# Nanobody edits against adenosylcobinamide kinase

The target was adenosylcobinamide kinase from Lachnospiraceae.

Target sequence: MQLYIGGYAQGKLAYVQEKLKGQEVPVVNDLHLWVKQLLQEGKPAEEIVLQYYKEHPDCIFICDEIGNGIVPMEKQEREYRERVGRLLIRLAEEAETVERIICGMGQKIK

Starting nanobody, numbered sequentially like the target: DVQLVESGGGLVQPGGSLRLSCAASESPLSLYTTAWYRQGPGEQRELVAVIYPGGTTVYADSVKGRFTISRDNAKNMVYLLMSNLRPEDTAVYYCNRGGIAPWGQGTQVTVSS

The predicted pose of the binder on its target:
């Protein structure tokens, strides 16, 4: 699988679009929003996302980097940031490529 | 086939409703993230609603409680049910596989008295 991460409004989607021109692969954009909604519904977000990866090993995840910056005051927001961060660590271990997108430019991490 | 086909737009009065449709010919939409975007006059394209694999839905704050995204796996269709429409909802609406696929022509929604 491929993993693309970066801050809000860093041009992640456009970068991935250009890189995958003409390819037909499963793409999960805004993975962090999927996780947030699953947690709000009381569901096992990490298991659900990892099961999707097992079923689609060629998939692409695009996720905001939400663990950077000032730690939020609210417990729920801190837990959310922690769980997304842990999920991204697990996905990065499995990924064939990991890129961080900064100002529309890709930085290969893996 | 990566491009999706939008339909169902039209002219509607404030407070009215429309249902937009998004069709794929070959690939099952249930395997992908499908999203609705819109672009108003002189504006950038913005995310409206998302349906993830497994049926989880997410909405932009500006449409939450008024719009509903859904998927019919048997027909291979994604829908956007728009209710209580406002003039600021006037835009060309596009559906896309997470914004990755080539953009279709979209479907115009105009909310005017």

All structures and binding outcomes were computed, and none had experimental support.

## 1. Y52M

The Y52M mutant was predicted to bind worse than the starting design. Binder Y52, in CDR2, had packed against target V28 and W34 and hydrogen-bonded to the backbone of N29 and D30. Methionine offered neither ring nor hydroxyl, and the mutant had no reliable docked structure.

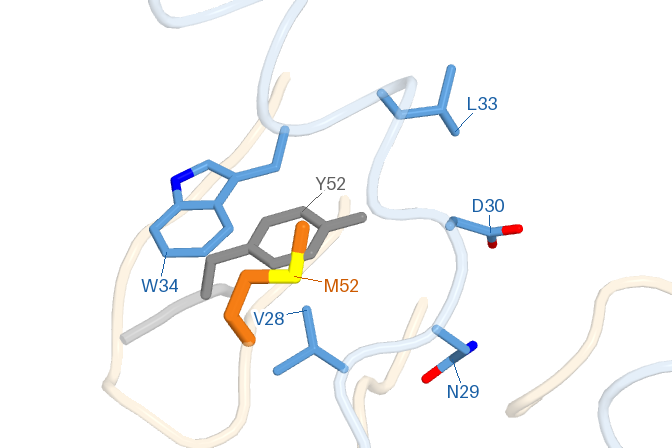
Y52M beside target V28, N29, D30, L33 and W34, with the old side chain gray, the new one orange and target residues blue. Throughout, dashed lines are the polar contacts of just the one model drawn; some don't hold up in repeat predictions, and the text doesn't count them.

## 2. S27F and L31Y

S27F and L31Y, both in CDR1, left predicted binding about equal to that of the running best. Binder F27 lost serine's hydrogen bond to target E24 and found no stable partner. Y31, like leucine, rested on target H56 and hydrogen-bonded through its backbone to target Y52. Neither edit was kept.

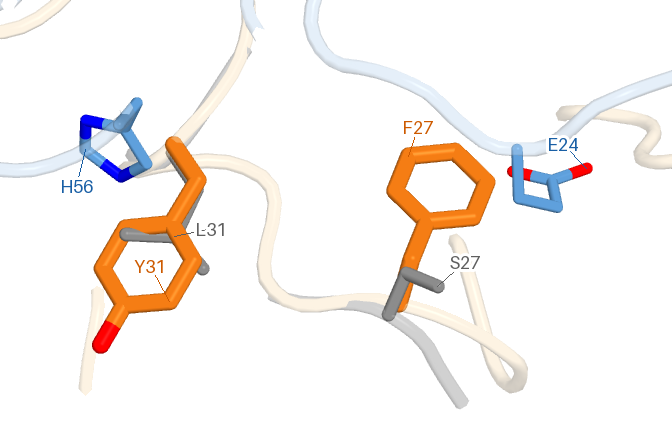
S27F and L31Y with target E24 and H56.

## 3. Y32L and T56S

Y32L and T56S together appeared unfavorable to predicted binding. Binder Y32, in CDR1, had lain against target P26, while T56, in CDR2, had hydrogen-bonded to target W34 and packed against W34 and Q37. Both replacements reduced the surface available for packing, but the modelled placement was uncertain and their effects could not be separated.

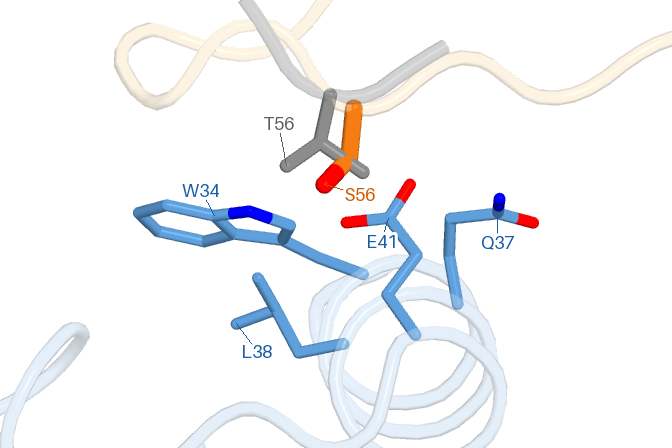
T56S with target W34, Q37, L38 and E41.

## 4. S27H and P53A

When S27H and P53A were applied, predicted binding weakened sharply, and no dependable complex emerged. Binder S27 had hydrogen-bonded to target E24, and P53, in CDR2, had sat against target W34 and Y52. Losing proline's rigid ring may have loosened this aromatic contact, although the histidine could also have contributed.

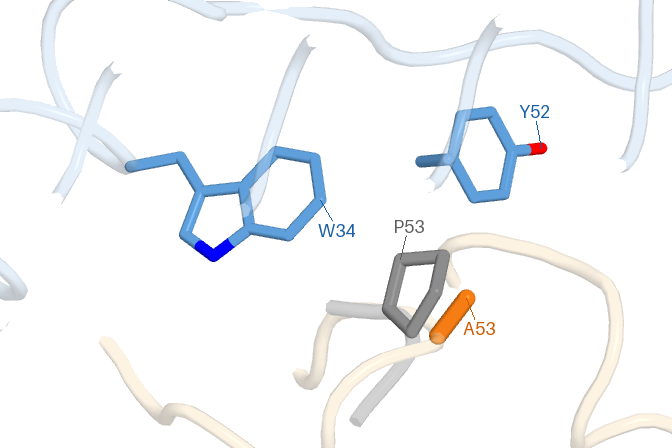
P53A, overlaid on the earlier design's pose, with target W34 and Y52.

## 5. V58A

For V58A, the predicted direction of binding was downward. Binder V58, in CDR2, had packed against L33 and Q37 on a target helix. Alanine was probably too short to cover that surface, though the mutant could not be placed with confidence.

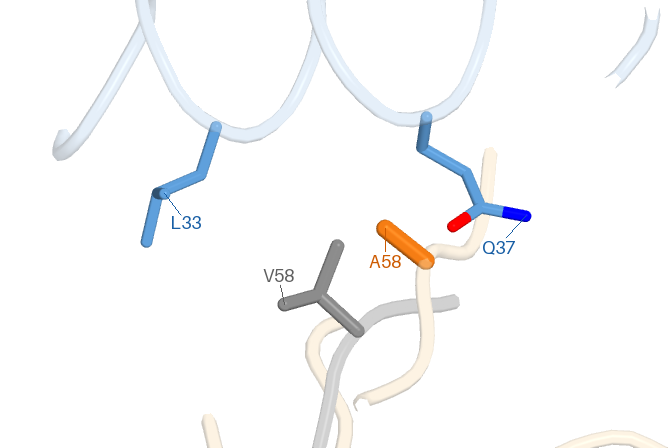
V58A with target L33 and Q37.

## 6. Y52H

Given Y52H, the binder was expected to bind worse. Histidine retained a ring, but one smaller and more polar than tyrosine's, which may have suited the nonpolar surface of target V28 and W34 poorly. Its position on the target remained unresolved.

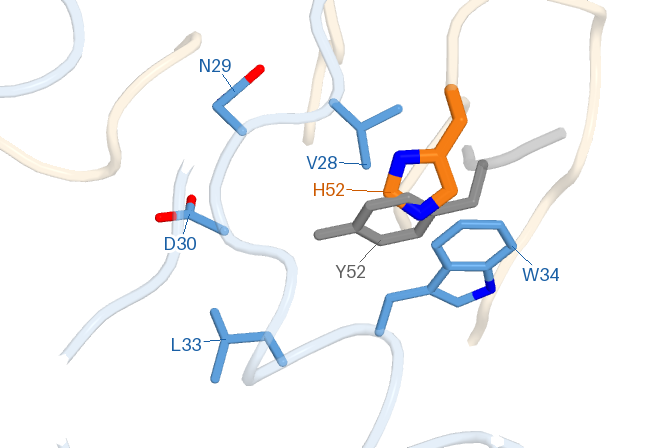
Y52H with target V28, N29, D30, L33 and W34.

## 7. L31K

The L31K mutant was predicted to bind better and became the running best. Binder K31 kept leucine's backbone hydrogen bond to target Y52 and its packing on target H56, so the contacts did not explain the gain. A positive charge may have suited the nearby acidic target residues, but no salt bridge appeared.

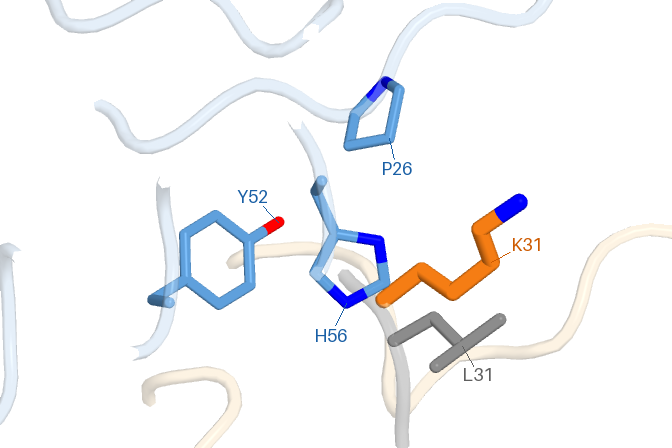
L31K with target P26, Y52 and H56.

## 8. Y52H with K31 in place

Y52H rendered the binder much weaker than the new running best in the prediction. The tyrosine had still packed on target V28 and W34 and hydrogen-bonded to the D30 backbone. Histidine again gave no trustworthy structure, so K31 did not appear to compensate for it.

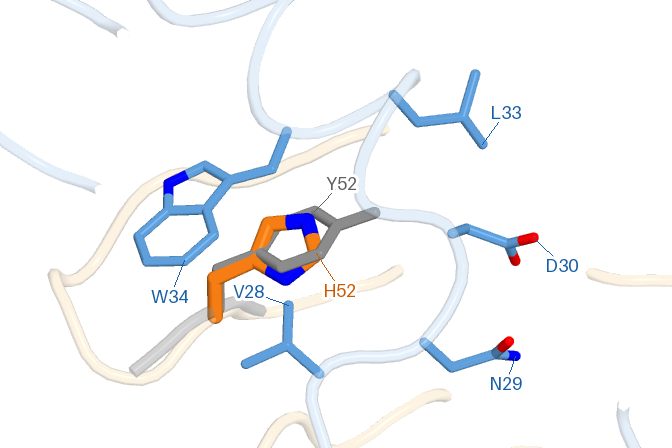
Y52H, overlaid on the earlier design's pose, with target V28, N29, D30, L33 and W34.

## 9. Y52R and P53I

Y52R and P53I together seemed highly unfavorable to predicted binding. They replaced adjacent binder rings that had packed on target W34, with the tyrosine also touching target V28 and the proline target Y52. A charge on this nonpolar patch or a reshaped CDR2 could have been responsible, but no reliable complex was available to distinguish them.

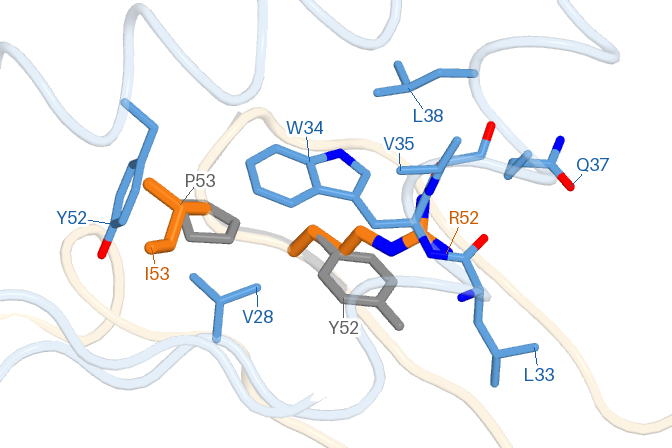
Y52R and P53I, overlaid on the earlier design's pose, with target V28, L33, W34, V35, Q37, L38 and Y52.

## 10. K31R

When K31R was applied, predicted binding stayed about the same. Binder R31 preserved lysine's contacts with target Y52 and H56, and added packing on P26 and a salt bridge to D58. Elsewhere, binder I100 lost its backbone hydrogen bond to target Q17, possibly offsetting those additions. Lysine was retained.

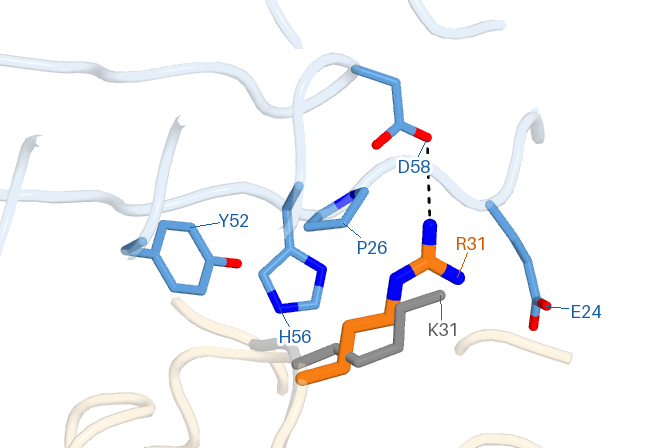
K31R with target E24, P26, Y52, H56 and D58.

## 11. Y52E and G98E

For Y52E with G98E, predicted binding moved steeply downward, leaving no credible docked structure. Binder E52 put an acid where the ring had met target V28, W34 and the acidic D30. G98, in CDR3, had only grazed target L13 and N29, and glutamate may have crowded them. Either edit could have caused the loss.

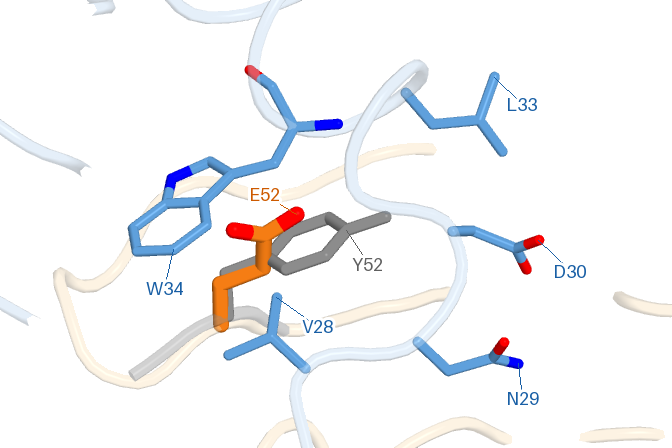
Y52E, overlaid on the earlier design's pose, with target V28, N29, D30, L33 and W34.

## 12. T33S and V58Y

Given T33S and V58Y, the binder was expected to bind better, and this mutant became the running best. Binder T33, in CDR1, had only brushed the target strand from V27 to N29. S33 formed a backbone-to-backbone hydrogen bond with V27, packed on V28 and hydrogen-bonded to the N29 backbone. Binder Y58 packed on target L33, whereas valine in the preceding running best had touched Q37.

Binder Y32 also gained a hydrogen bond to the target V25 backbone and packing on V27, and binder P53 reached target V28. Removing threonine's methyl group may have allowed a closer approach, but neither edit was tested alone.

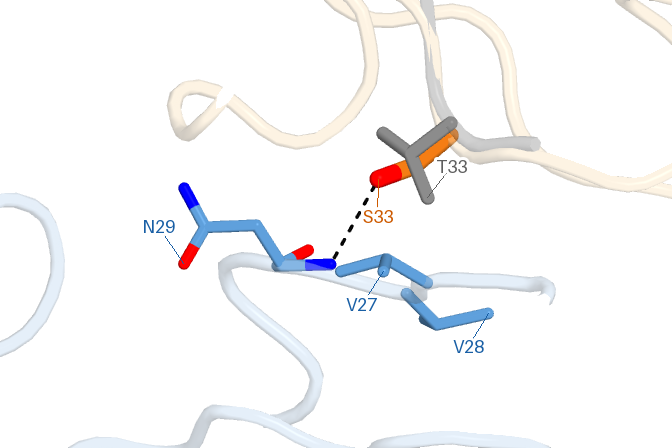
T33S with target V27, V28 and N29.

## 13. S27R and S33D

The mutant with S27R and S33D was predicted to bind far worse and could not be docked convincingly. Binder S27 had hydrogen-bonded to target E24, and S33 had fitted against the V27 to N29 strand. Arginine could in principle pair with E24, whereas aspartate's charge may have been costly to bury against the strand. The individual effects remained unknown.

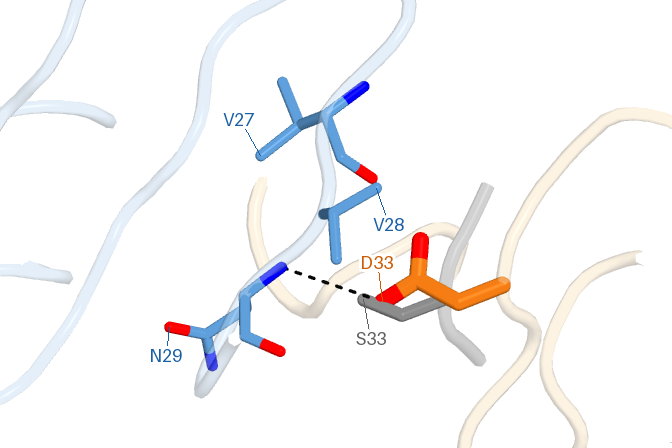
S33D with target V27, V28 and N29.

## 14. Y52F

Y52F rendered the binder much stronger in the prediction and was carried forward as the running best. Binder Y52 had packed on target V28, L33 and W34 and hydrogen-bonded to the D30 backbone. F52 gave up that bond and the V28 contact, and packed on D30, L33 and W34. Taken with the earlier replacements, this suggested that the site favored a nonpolar six-membered ring, and that burying the hydroxyl cost more than its bond returned.

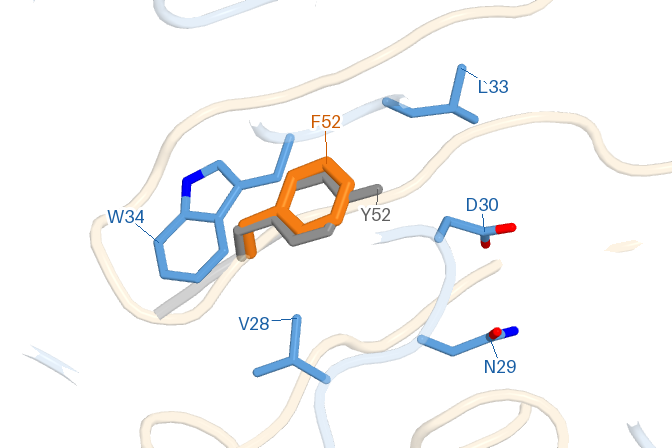
Y52F with target V28, N29, D30, L33 and W34.

## 15. T56S

T56S alone seemed unfavorable to predicted binding. Binder T56 had packed against target W34, Q37 and L38, whereas serine instead hydrogen-bonded to E41. That bond probably did not repay the loss of threonine's methyl group from the helical surface. Binder D1 also came close to target E24, a potentially repulsive pairing.

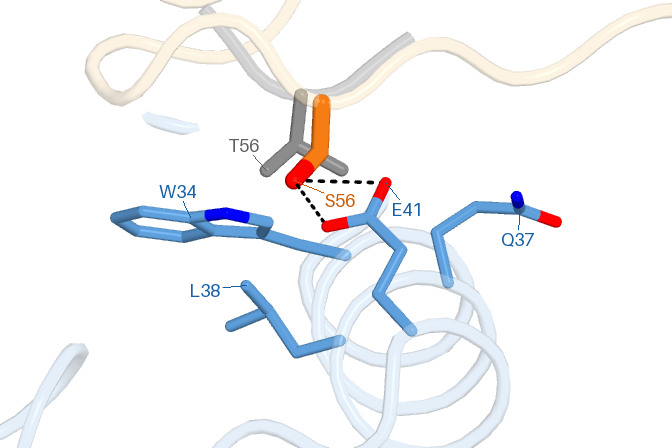
T56S with target W34, Q37, L38 and E41.

## 16. I100F

When I100F was applied, predicted binding weakened. Binder I100, in CDR3, had nestled among target V16, Q17, L20 and V27, with a backbone hydrogen bond to Q17. Phenylalanine lay instead against the polar Q23 and E24, suggesting that it fitted the pocket poorly. Binder N96 gained a hydrogen bond to target Q17, apparently without making up the loss.

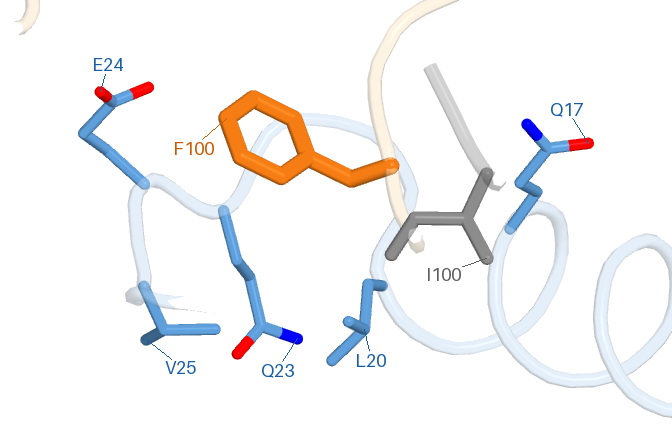
I100F, with the old binder overlaid on the new pose, beside target Q17, L20, Q23, E24 and V25.

## 17. I100V

For I100V, the predicted direction was downward. Binder V100 still touched target L20 and V27 but lost the packing on V16 and Q17 and the backbone bond to Q17. One carbon smaller than isoleucine, it probably underfilled the pocket.

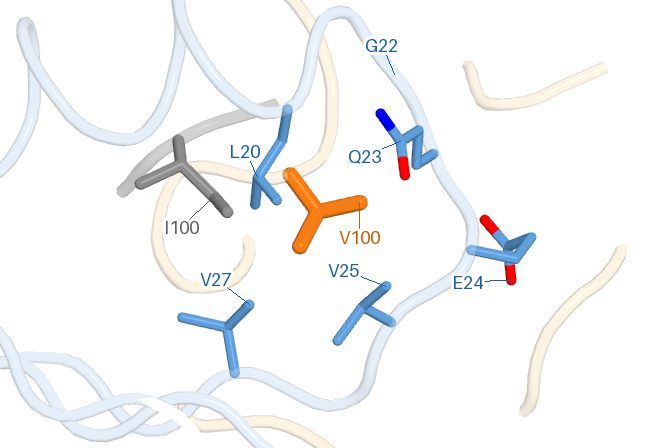
I100V, with the old binder overlaid on the new pose, beside target L20, G22, Q23, E24, V25 and V27.

## Final design and target preferences

The best design overall was mutant 14, carrying L31K, T33S, Y52F and V58Y. It was predicted to bind far better than the start, with a confidently modelled interface.

Final sequence: DVQLVESGGGLVQPGGSLRLSCAASESPLSKYSTAWYRQGPGEQRELVAVIFPGGTTYYADSVKGRFTISRDNAKNMVYLLMSNLRPEDTAVYYCNRGGIAPWGQGTQVTVSS

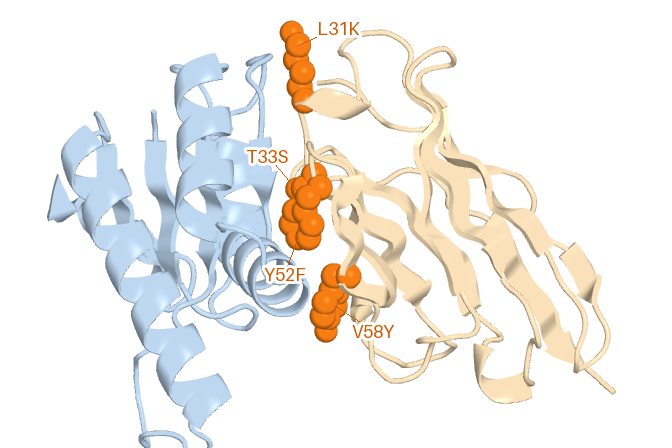
The final complex, with the target pale blue, the binder pale orange and side chains that differ from the start as orange spheres.

The predictions favored nonpolar packing around target L33 and W34, supplied by binder F52, P53 and T56, with Y58 covering target L33 and Q37. Along the target segment from V25 to N29, they favored close backbone hydrogen bonding from binder Y32 and a small, uncharged S33, although serine's benefit was never separated from that of Y58. Lysine or arginine suited binder position 31, near target H56, and isoleucine best fitted the pocket at target V16, Q17, L20 and V27. Binder S27 and R97 provided polar partners for target E24.

The predictions disfavored methionine or histidine at binder position 52, trimming the side chain at 56 or 58, and either valine or phenylalanine at 100. Charges at 33 or 52 and replacements of P53 also accompanied large predicted losses, though only in paired edits. Overall, a well-fitted nonpolar side chain tended to be favored over an extra polar contact.